# Reading an antibody interface on eukaryotic release factor 1

An aspartate, lodged on a strand between a methionine and a phenylalanine, sums up the mix of charge and hydrophobicity at our site. The target is eukaryotic peptide chain release factor subunit 1, which recognizes stop codons, and the binder is an antibody Fv.

Target sequence: MAEACRFETASSSPNMDVELWRVKKLIQSLDTARGNGTSMISLIIPQNGQLSIVNKMLTEEMGTAARIKSRVNRQSVQSAISSVQQRLKLYRTVPKNGLVIFCGTIITEEGKEKLINMDFEAYRPINRSLYHCDNKFHTELLRA

Starting design: VH: QVQLQESGPGLVKPSETLSLTCTVSGFSIDNHHWHWVRQAPGKGLEWLGVINYRGYSMYNTPFTSRLTISVDTSKNQFSLKLSSVTAADTAVYYCARGPFFGLDHWGQGTLVTVSS VL: EIVLTQSPDFQSVTPKEKVTITCRASQSVYKFLHWYQQKPDQSPKLLIKHANELASGIPSRFSGSGSGTDFTLTINSLEAEDAATYYCQQSLNLPQTFGQGTKLEIK

Folding the sequences together gives this model.
Amino acid sequence: MAEACRFETASSSPNMDVELWRVKKLIQSLDTARGNGTSMISLIIPQNGQLSIVNKMLTEEMGTAARIKSRVNRQSVQSAISSVQQRLKLYRTVPKNGLVIFCGTIITEEGKEKLINMDFEAYRPINRSLYHCDNKFHTELLRA
Amino acid sequence: QVQLQESGPGLVKPSETLSLTCTVSGFSIDNHHWHWVRQAPGKGLEWLGVINYRGYSMYNTPFTSRLTISVDTSKNQFSLKLSSVTAADTAVYYCARGPFFGLDHWGQGTLVTVSS
Amino acid sequence: EIVLTQSPDFQSVTPKEKVTITCRASQSVYKFLHWYQQKPDQSPKLLIKHANELASGIPSRFSGSGSGTDFTLTINSLEAEDAATYYCQQSLNLPQTFGQGTKLEIK
Repeated sequence: MAEACRFETASSSPNMDVELWRVKKLIQSLDTARGNGTSMISLIIPQNGQLSIVNKMLTEEMGTAARIKSRVNRQSVQSAISSVQQRLKLYRTVPKNGLVIFCGTIITEEGKEKLINMDFEAYRPINRSLYHCDNKFHTELLRA
Repeated sequence: QVQLQESGPGLVKPSETLSLTCTVSGFSIDNHHWHWVRQAPGKGLEWLGVINYRGYSMYNTPFTSRLTISVDTSKNQFSLKLSSVTAADTAVYYCARGPFFGLDHWGQGTLVTVSS
Repeated sequence: EIVLTQSPDFQSVTPKEKVTITCRASQSVYKFLHWYQQKPDQSPKLLIKHANELASGIPSRFSGSGSGTDFTLTINSLEAEDAATYYCQQSLNLPQTFGQGTKLEIK
């Protein structure tokens, strides 16, 4: 699971066959991951996206999350949003192909909780944005 | 098994540039985040900065003007340059790999002494 | 910047006793708090990740607890080999920060 959650991307993509195989394997792993509650975040910022707009959206999402009635789910959602906000600080600008972030707590096949927190540049240009915070990761834009 | 190994000169003169390389084996550097941490003799751990495989980096505030971290994915290495060093920069320097939940692999560390 | 304050700075302890080390964060880090053990002349070693998850190969006498701002590392039955300096670290915010360390010595 942890190895499958690591996404290989290449800035110059010198070996396309190896890169594509790793991307497909990662997508398969993310597609099967499920959490308990609604704390799994999928965020895609397209090429030419503005980080300031995304940061504002995440601040608003944090405010909405504070009203979640379940204490455990509220804390998990707030933790995930805060983690995404802090990961964005690594990026002064959106990467050329777009930025992909997955963050949340999954339930493994053994029934244990495991934290997933990934940020990487998209393998190829992505022109659409995506944000979900629910019980699964959303990989549809990585397949296209 | 993932292994990290620091290399570089153990002695650097004041005002010069400290330069270290971390060689990663058993794992491709094209994943995770890669960190530099130092420890002055008898002192605690100090986080210096992080870089990912695409070269996106962040440095601890006191070092933003003097520190450069770079990555060379073709050699599976990342490196540190700290300019204008003083005796206060004498420390053991560690490279480390940082997954989502801590720095799970560390190099063995290399002592760099800043002295005439 | 998130400041992590450990307590105590130093503790001299008898084998087989329970040891508790605390770490307080200046603002919430949720569960992005980790503990490291460093023996003399060695690299730090990840001990507890994500506040309460035991790292691979770490003895079960070690445990972690807490979330938000207050965290605790517990050694339930101290062994002689546990003499070391212990650090907490937060990984939520950049820059990442460490606590100042807690040195444990055996009486």

All structures and outcomes here are computed rather than measured, and may be mistaken. Antibody residues carry H: (heavy) or L: (light) and are numbered sequentially along each chain; target residues have no prefix. Each variant is compared with the parent sequence, the best design so far.

## 1. L:L92A

This mutation trims a CDR-L3 leucine to alanine. The starting design has no reliable placement on the target, so the leucine's partners are unknown. Predicted binding is reduced. The variant cannot be placed either, leaving no contacts to explain the loss.

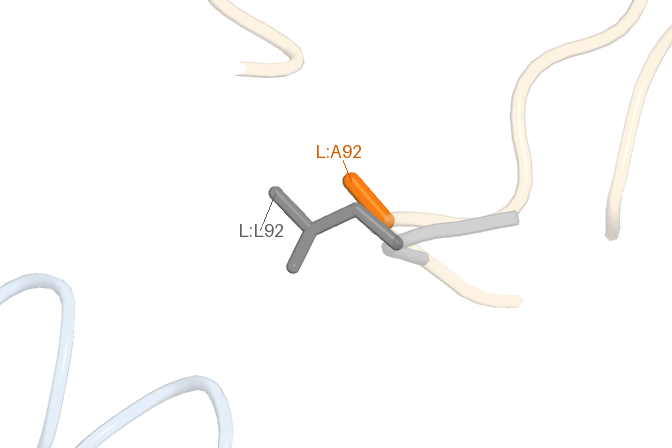
L:L92A is shown with the old binder laid onto the new pose, the old side chain gray and the new orange, while target residues, otherwise blue, are too distant to appear. Dashes in these pictures mark polar contacts in a single prediction; the text counts only contacts that most of the models share.

## 2. L:L92H

The same leucine, its partners still unknown, becomes histidine. Predicted binding is again reduced. Placement remains uncertain, so a preference for leucine's hydrophobic bulk over a polar ring is only a guess.

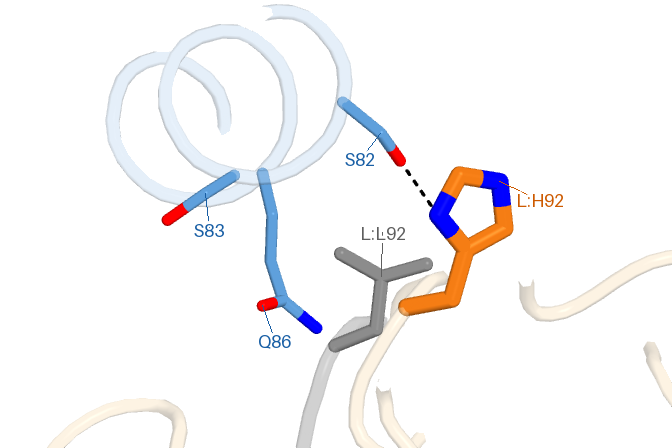
L:L92H is shown with target S82, S83 and Q86.

## 3. H:W34Y

Tyrosine replaces a CDR-H1 tryptophan whose contacts cannot be assigned. Predicted binding is greatly improved, and this variant becomes the parent sequence.

The complex now has a well-defined arrangement, yet H:Y34 makes no consistent contact with the target. The benefit is presumably indirect: a smaller ring may let the neighboring loops settle into a more suitable shape.

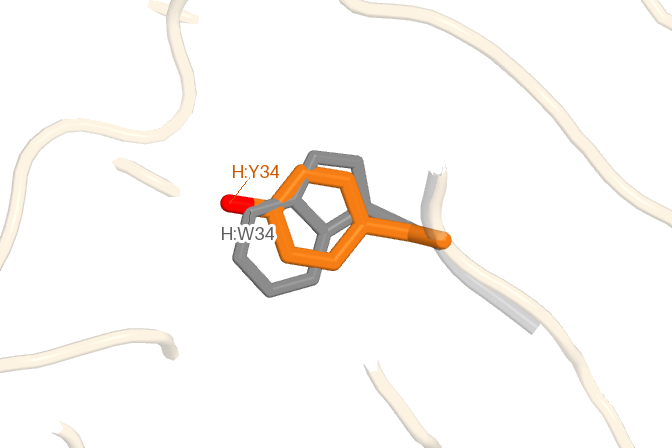
H:W34Y is shown with no target residue near enough to draw.

## 4. L:F32L

In CDR-L1, L:F32 rests against S83 and L115, spanning a target helix and strand. With leucine there, predicted binding is sharply reduced. The antibody loses its defined placement, suggesting that hydrophobicity alone cannot replace the broad, flat ring.

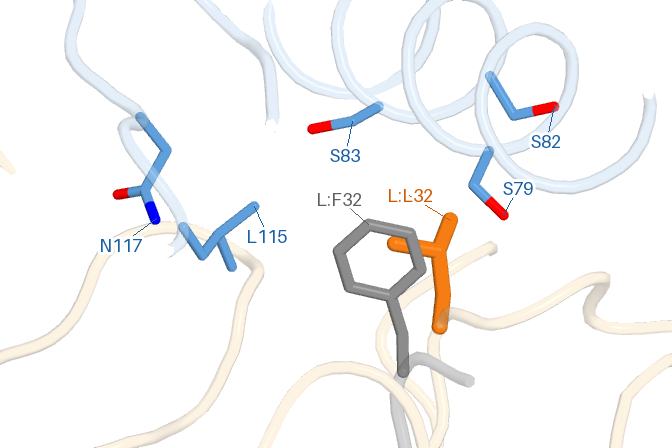
L:F32L appears among target S79, S82, S83, L115 and N117.

## 5. H:H33Y

Tyrosine replaces the CDR-H1 histidine that hydrogen bonds to the strand aspartate, D119. Predicted binding is greatly reduced.

The tyrosine also bonds to D119 and adds contact with L90, but the antibody shifts. Accommodating the longer side chain may cost more than the extra contact returns.

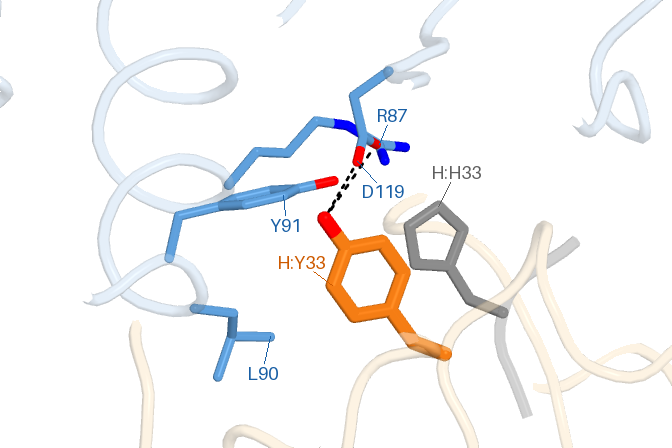
H:H33Y is drawn beside target R87, L90, Y91 and D119.

## 6. L:F32V

The ring lying against S83 and L115 now becomes valine. The result is much reduced predicted binding, with no dependable arrangement of the complex. Since leucine and valine both fall short, this position probably needs phenylalanine's reach or flat face.

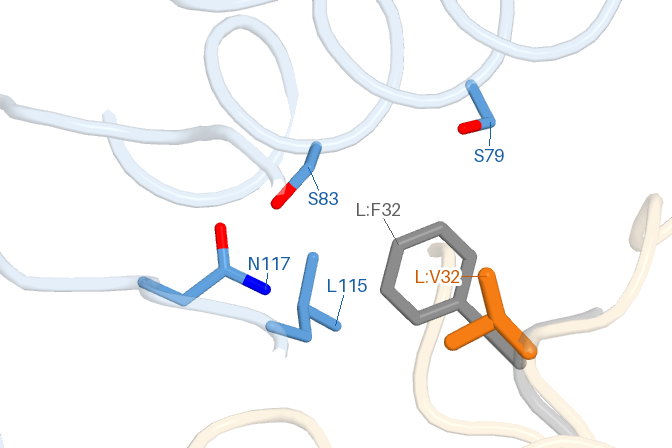
L:F32V is laid onto the earlier design's pose, with target S79, S83, L115 and N117.

## 7. L:L92Y

In the current parent sequence, L:L92 sits against S82 on the helix. Substituting tyrosine leaves predicted binding strongly reduced. The new contacts cannot be trusted, but a long, rigid ring may fit poorly against this helical surface.

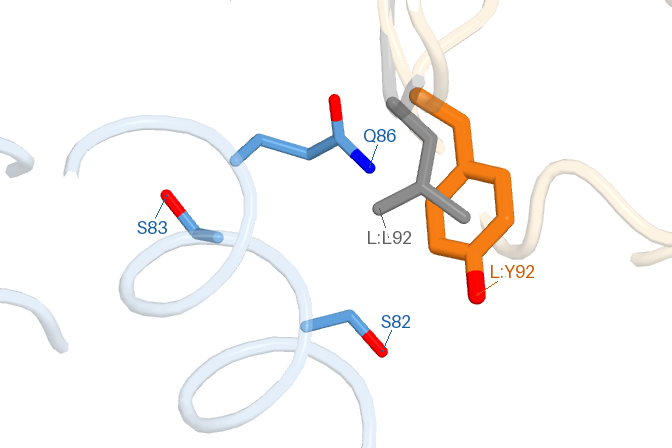
L:L92Y appears beside target S82, S83 and Q86.

## 8. H:H33R

Arginine takes the place of the histidine bonded to D119. Predicted binding is greatly reduced, and the antibody has no clear placement.

Arginine could in principle form a salt bridge with aspartate. Taken with H:H33Y, the result suggests that a compact hydrogen-bonding partner matters more here than complementary charge.

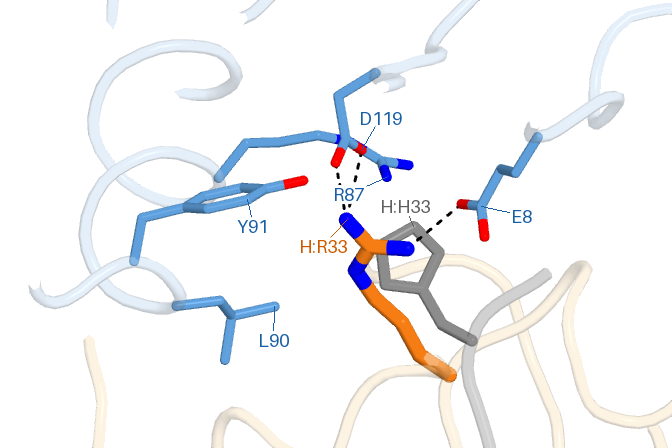
H:H33R is shown with target E8, R87, L90, Y91 and D119.

## 9. H:R54Y

This mutation puts tyrosine in place of a CDR-H2 arginine that forms salt bridges with E19 and E121. Predicted binding is greatly improved, and H:R54Y joins H:W34Y in the parent sequence.

The tyrosine lies against F120 and E121 and hydrogen bonds to the E121 backbone. As the antibody shifts, H:I29 meets F120, H:D30 meets M118, and H:H32 bonds to the D119 backbone. A close fit along the strand plausibly outweighs the salt bridges, which often contribute little when exposed to water.

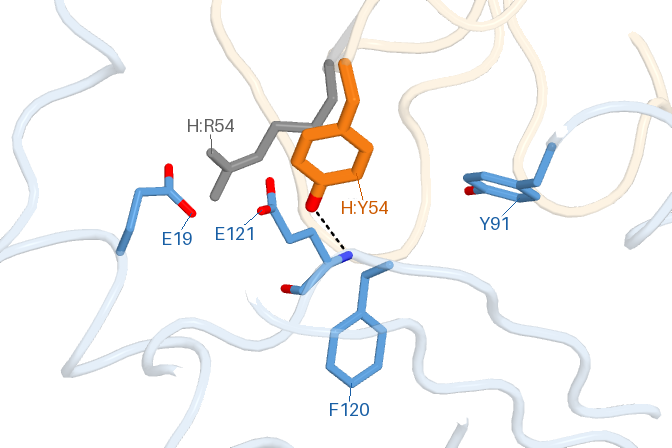
H:R54Y is drawn with target E19, Y91, F120 and E121.

## 10. L:L92K

L:L92, now touching both S82 and S83, becomes lysine. Predicted binding is sharply reduced.

Lysine only grazes S82 and Q86, and the antibody moves, separating H:N52 from L90 and breaking the hydrogen bonds between H:Y56 and T93. Alanine, histidine, tyrosine and lysine all fare worse than leucine, pointing to a need for a medium-sized hydrophobic side chain.

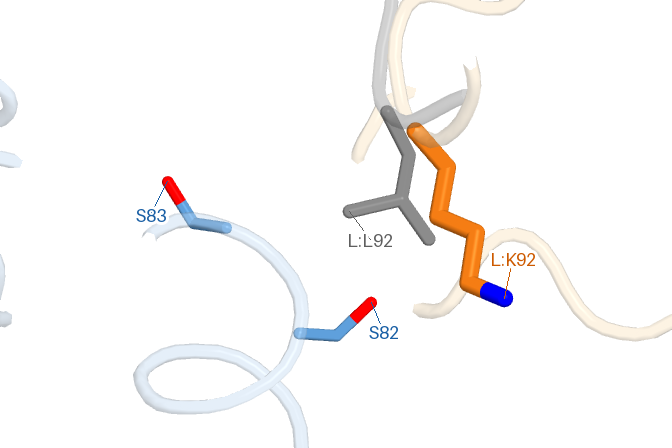
L:L92K appears next to target S82 and S83.

## 11. H:Y56F

In CDR-H2, H:Y56 nestles against L90, Y91 and P95 and hydrogen bonds to both the backbone and side chain of T93. Phenylalanine keeps the ring and removes the hydroxyl.

Predicted binding is greatly reduced, and the arrangement of the complex becomes uncertain. Because only the hydroxyl differs, its bonds likely help fasten the antibody to this target loop.

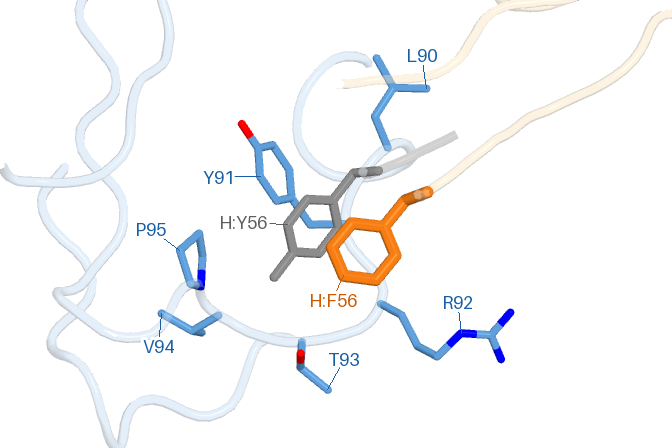
H:Y56F is shown with target L90, Y91, R92, T93, V94 and P95.

## 12. L:E53K

Lysine reverses the charge of a CDR-L2 glutamate that lightly brushes E113, K114 and L115. This leaves predicted binding much reduced.

The lysine keeps only a faint contact with E113. The antibody shifts, gaining a hydrogen bond from H:H33 to R87 but losing the H:N52 contact with L90 and the H:Y56 bonds to T93. Repulsion from K114 may contribute, though such light local contacts do not fully explain the loss.

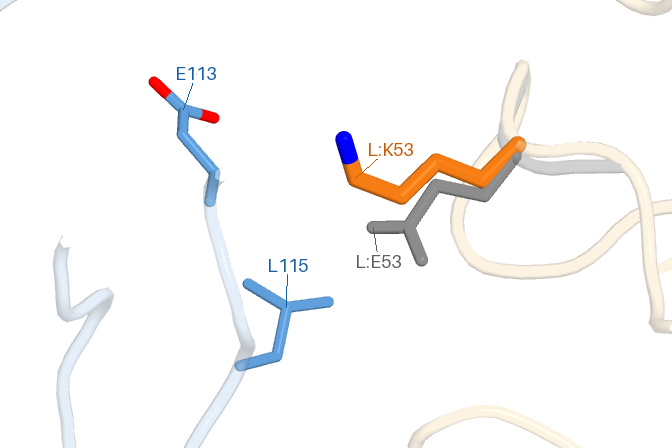
L:E53K is shown with target E113 and L115, the old binder laid onto the new pose.

## 13. H:N52Y

H:N52 in CDR-H2 touches L90 and hydrogen bonds to Y91. When it becomes tyrosine, predicted binding is strongly reduced. No reliable placement emerges; the ring probably crowds a space that suits a small amide.

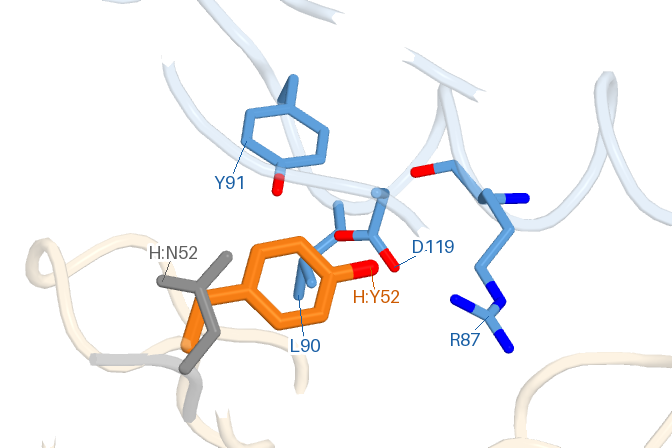
H:N52Y is laid onto the earlier design's pose, with target R87, L90, Y91 and D119.

## 14. H:P99A

Alanine replaces a CDR-H3 proline in glancing contact with R87 and N117. Predicted binding is greatly reduced.

The alanine has no lasting target contact, the antibody shifts, and H:N52 leaves L90. Proline restricts backbone motion, so its likely contribution is to hold the loop in shape.

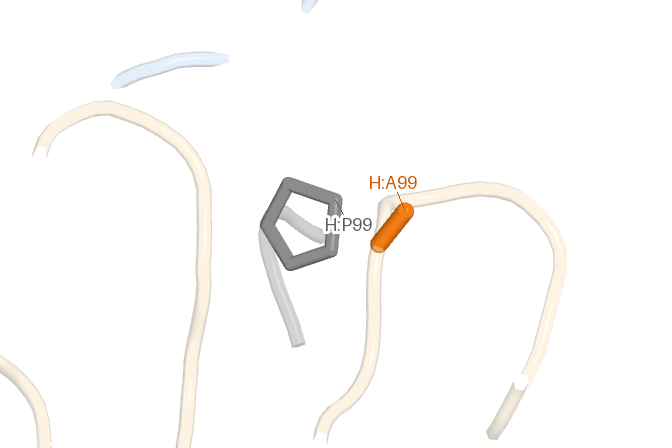
H:P99A is shown with no target residue close enough to appear.

## 15. H:I29V

H:I29 in CDR-H1 leans on F120, and valine shortens it by one carbon. Predicted binding is reduced.

Valine loses F120 and merely skims E19. The hydrogen bonds from H:Y54 to the E121 backbone and from H:Y56 to T93 also disappear, suggesting that isoleucine helps position the neighboring CDR-H2.

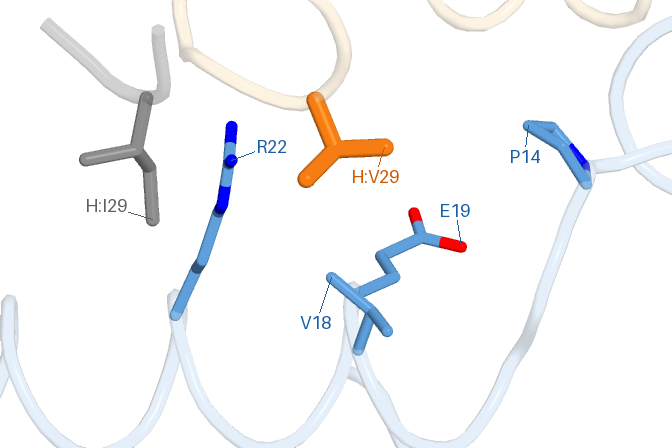
H:I29V is shown with target P14, V18, E19 and R22, the old binder laid onto the new pose.

## What this target wants

The best design carries H:W34Y/H:R54Y, and its predicted binding is greatly improved over the start, with a confidently modelled interface.

Final design: VH: QVQLQESGPGLVKPSETLSLTCTVSGFSIDNHHYHWVRQAPGKGLEWLGVINYYGYSMYNTPFTSRLTISVDTSKNQFSLKLSSVTAADTAVYYCARGPFFGLDHWGQGTLVTVSS VL: EIVLTQSPDFQSVTPKEKVTITCRASQSVYKFLHWYQQKPDQSPKLLIKHANELASGIPSRFSGSGSGTDFTLTINSLEAEDAATYYCQQSLNLPQTFGQGTKLEIK

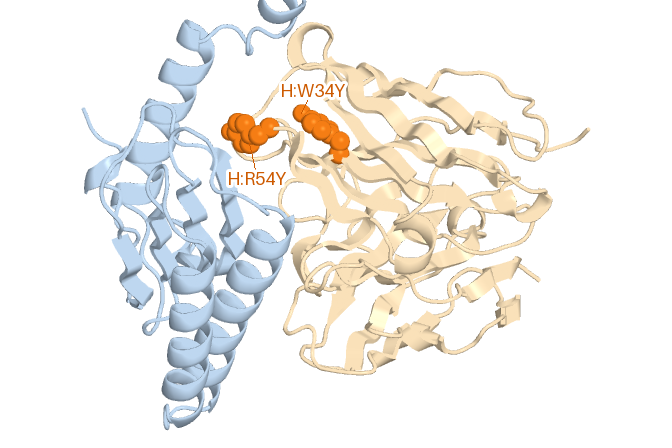
The whole final complex is shown with the target pale blue, the binder pale orange and the side chains of H:W34Y/H:R54Y as orange spheres.

The predictions favor CDR-H2 tyrosines that combine packing with hydrogen bonding: H:Y54 at F120 and E121, and H:Y56 at L90, Y91, T93 and P95. They prefer compact polar side chains at H:H33, facing D119, and H:N52, facing Y91, with H:I29 reaching F120. On the light chain, they favor aromatic L:F32 across S83 and L115, and aliphatic L:L92 against S82 and S83. H:F27, H:F100, L:Y30, L:H50, L:N93 and L:L94 also make contact, but their preferences are untested.

H:Y34, H:P99 and L:E53 are favored despite little or no direct contact. The predictions argue against enlarging H:H33 or H:N52, shrinking L:F32 or H:I29, removing the H:Y56 hydroxyl, reversing the L:E53 charge, or making L:L92 tiny, aromatic or positively charged.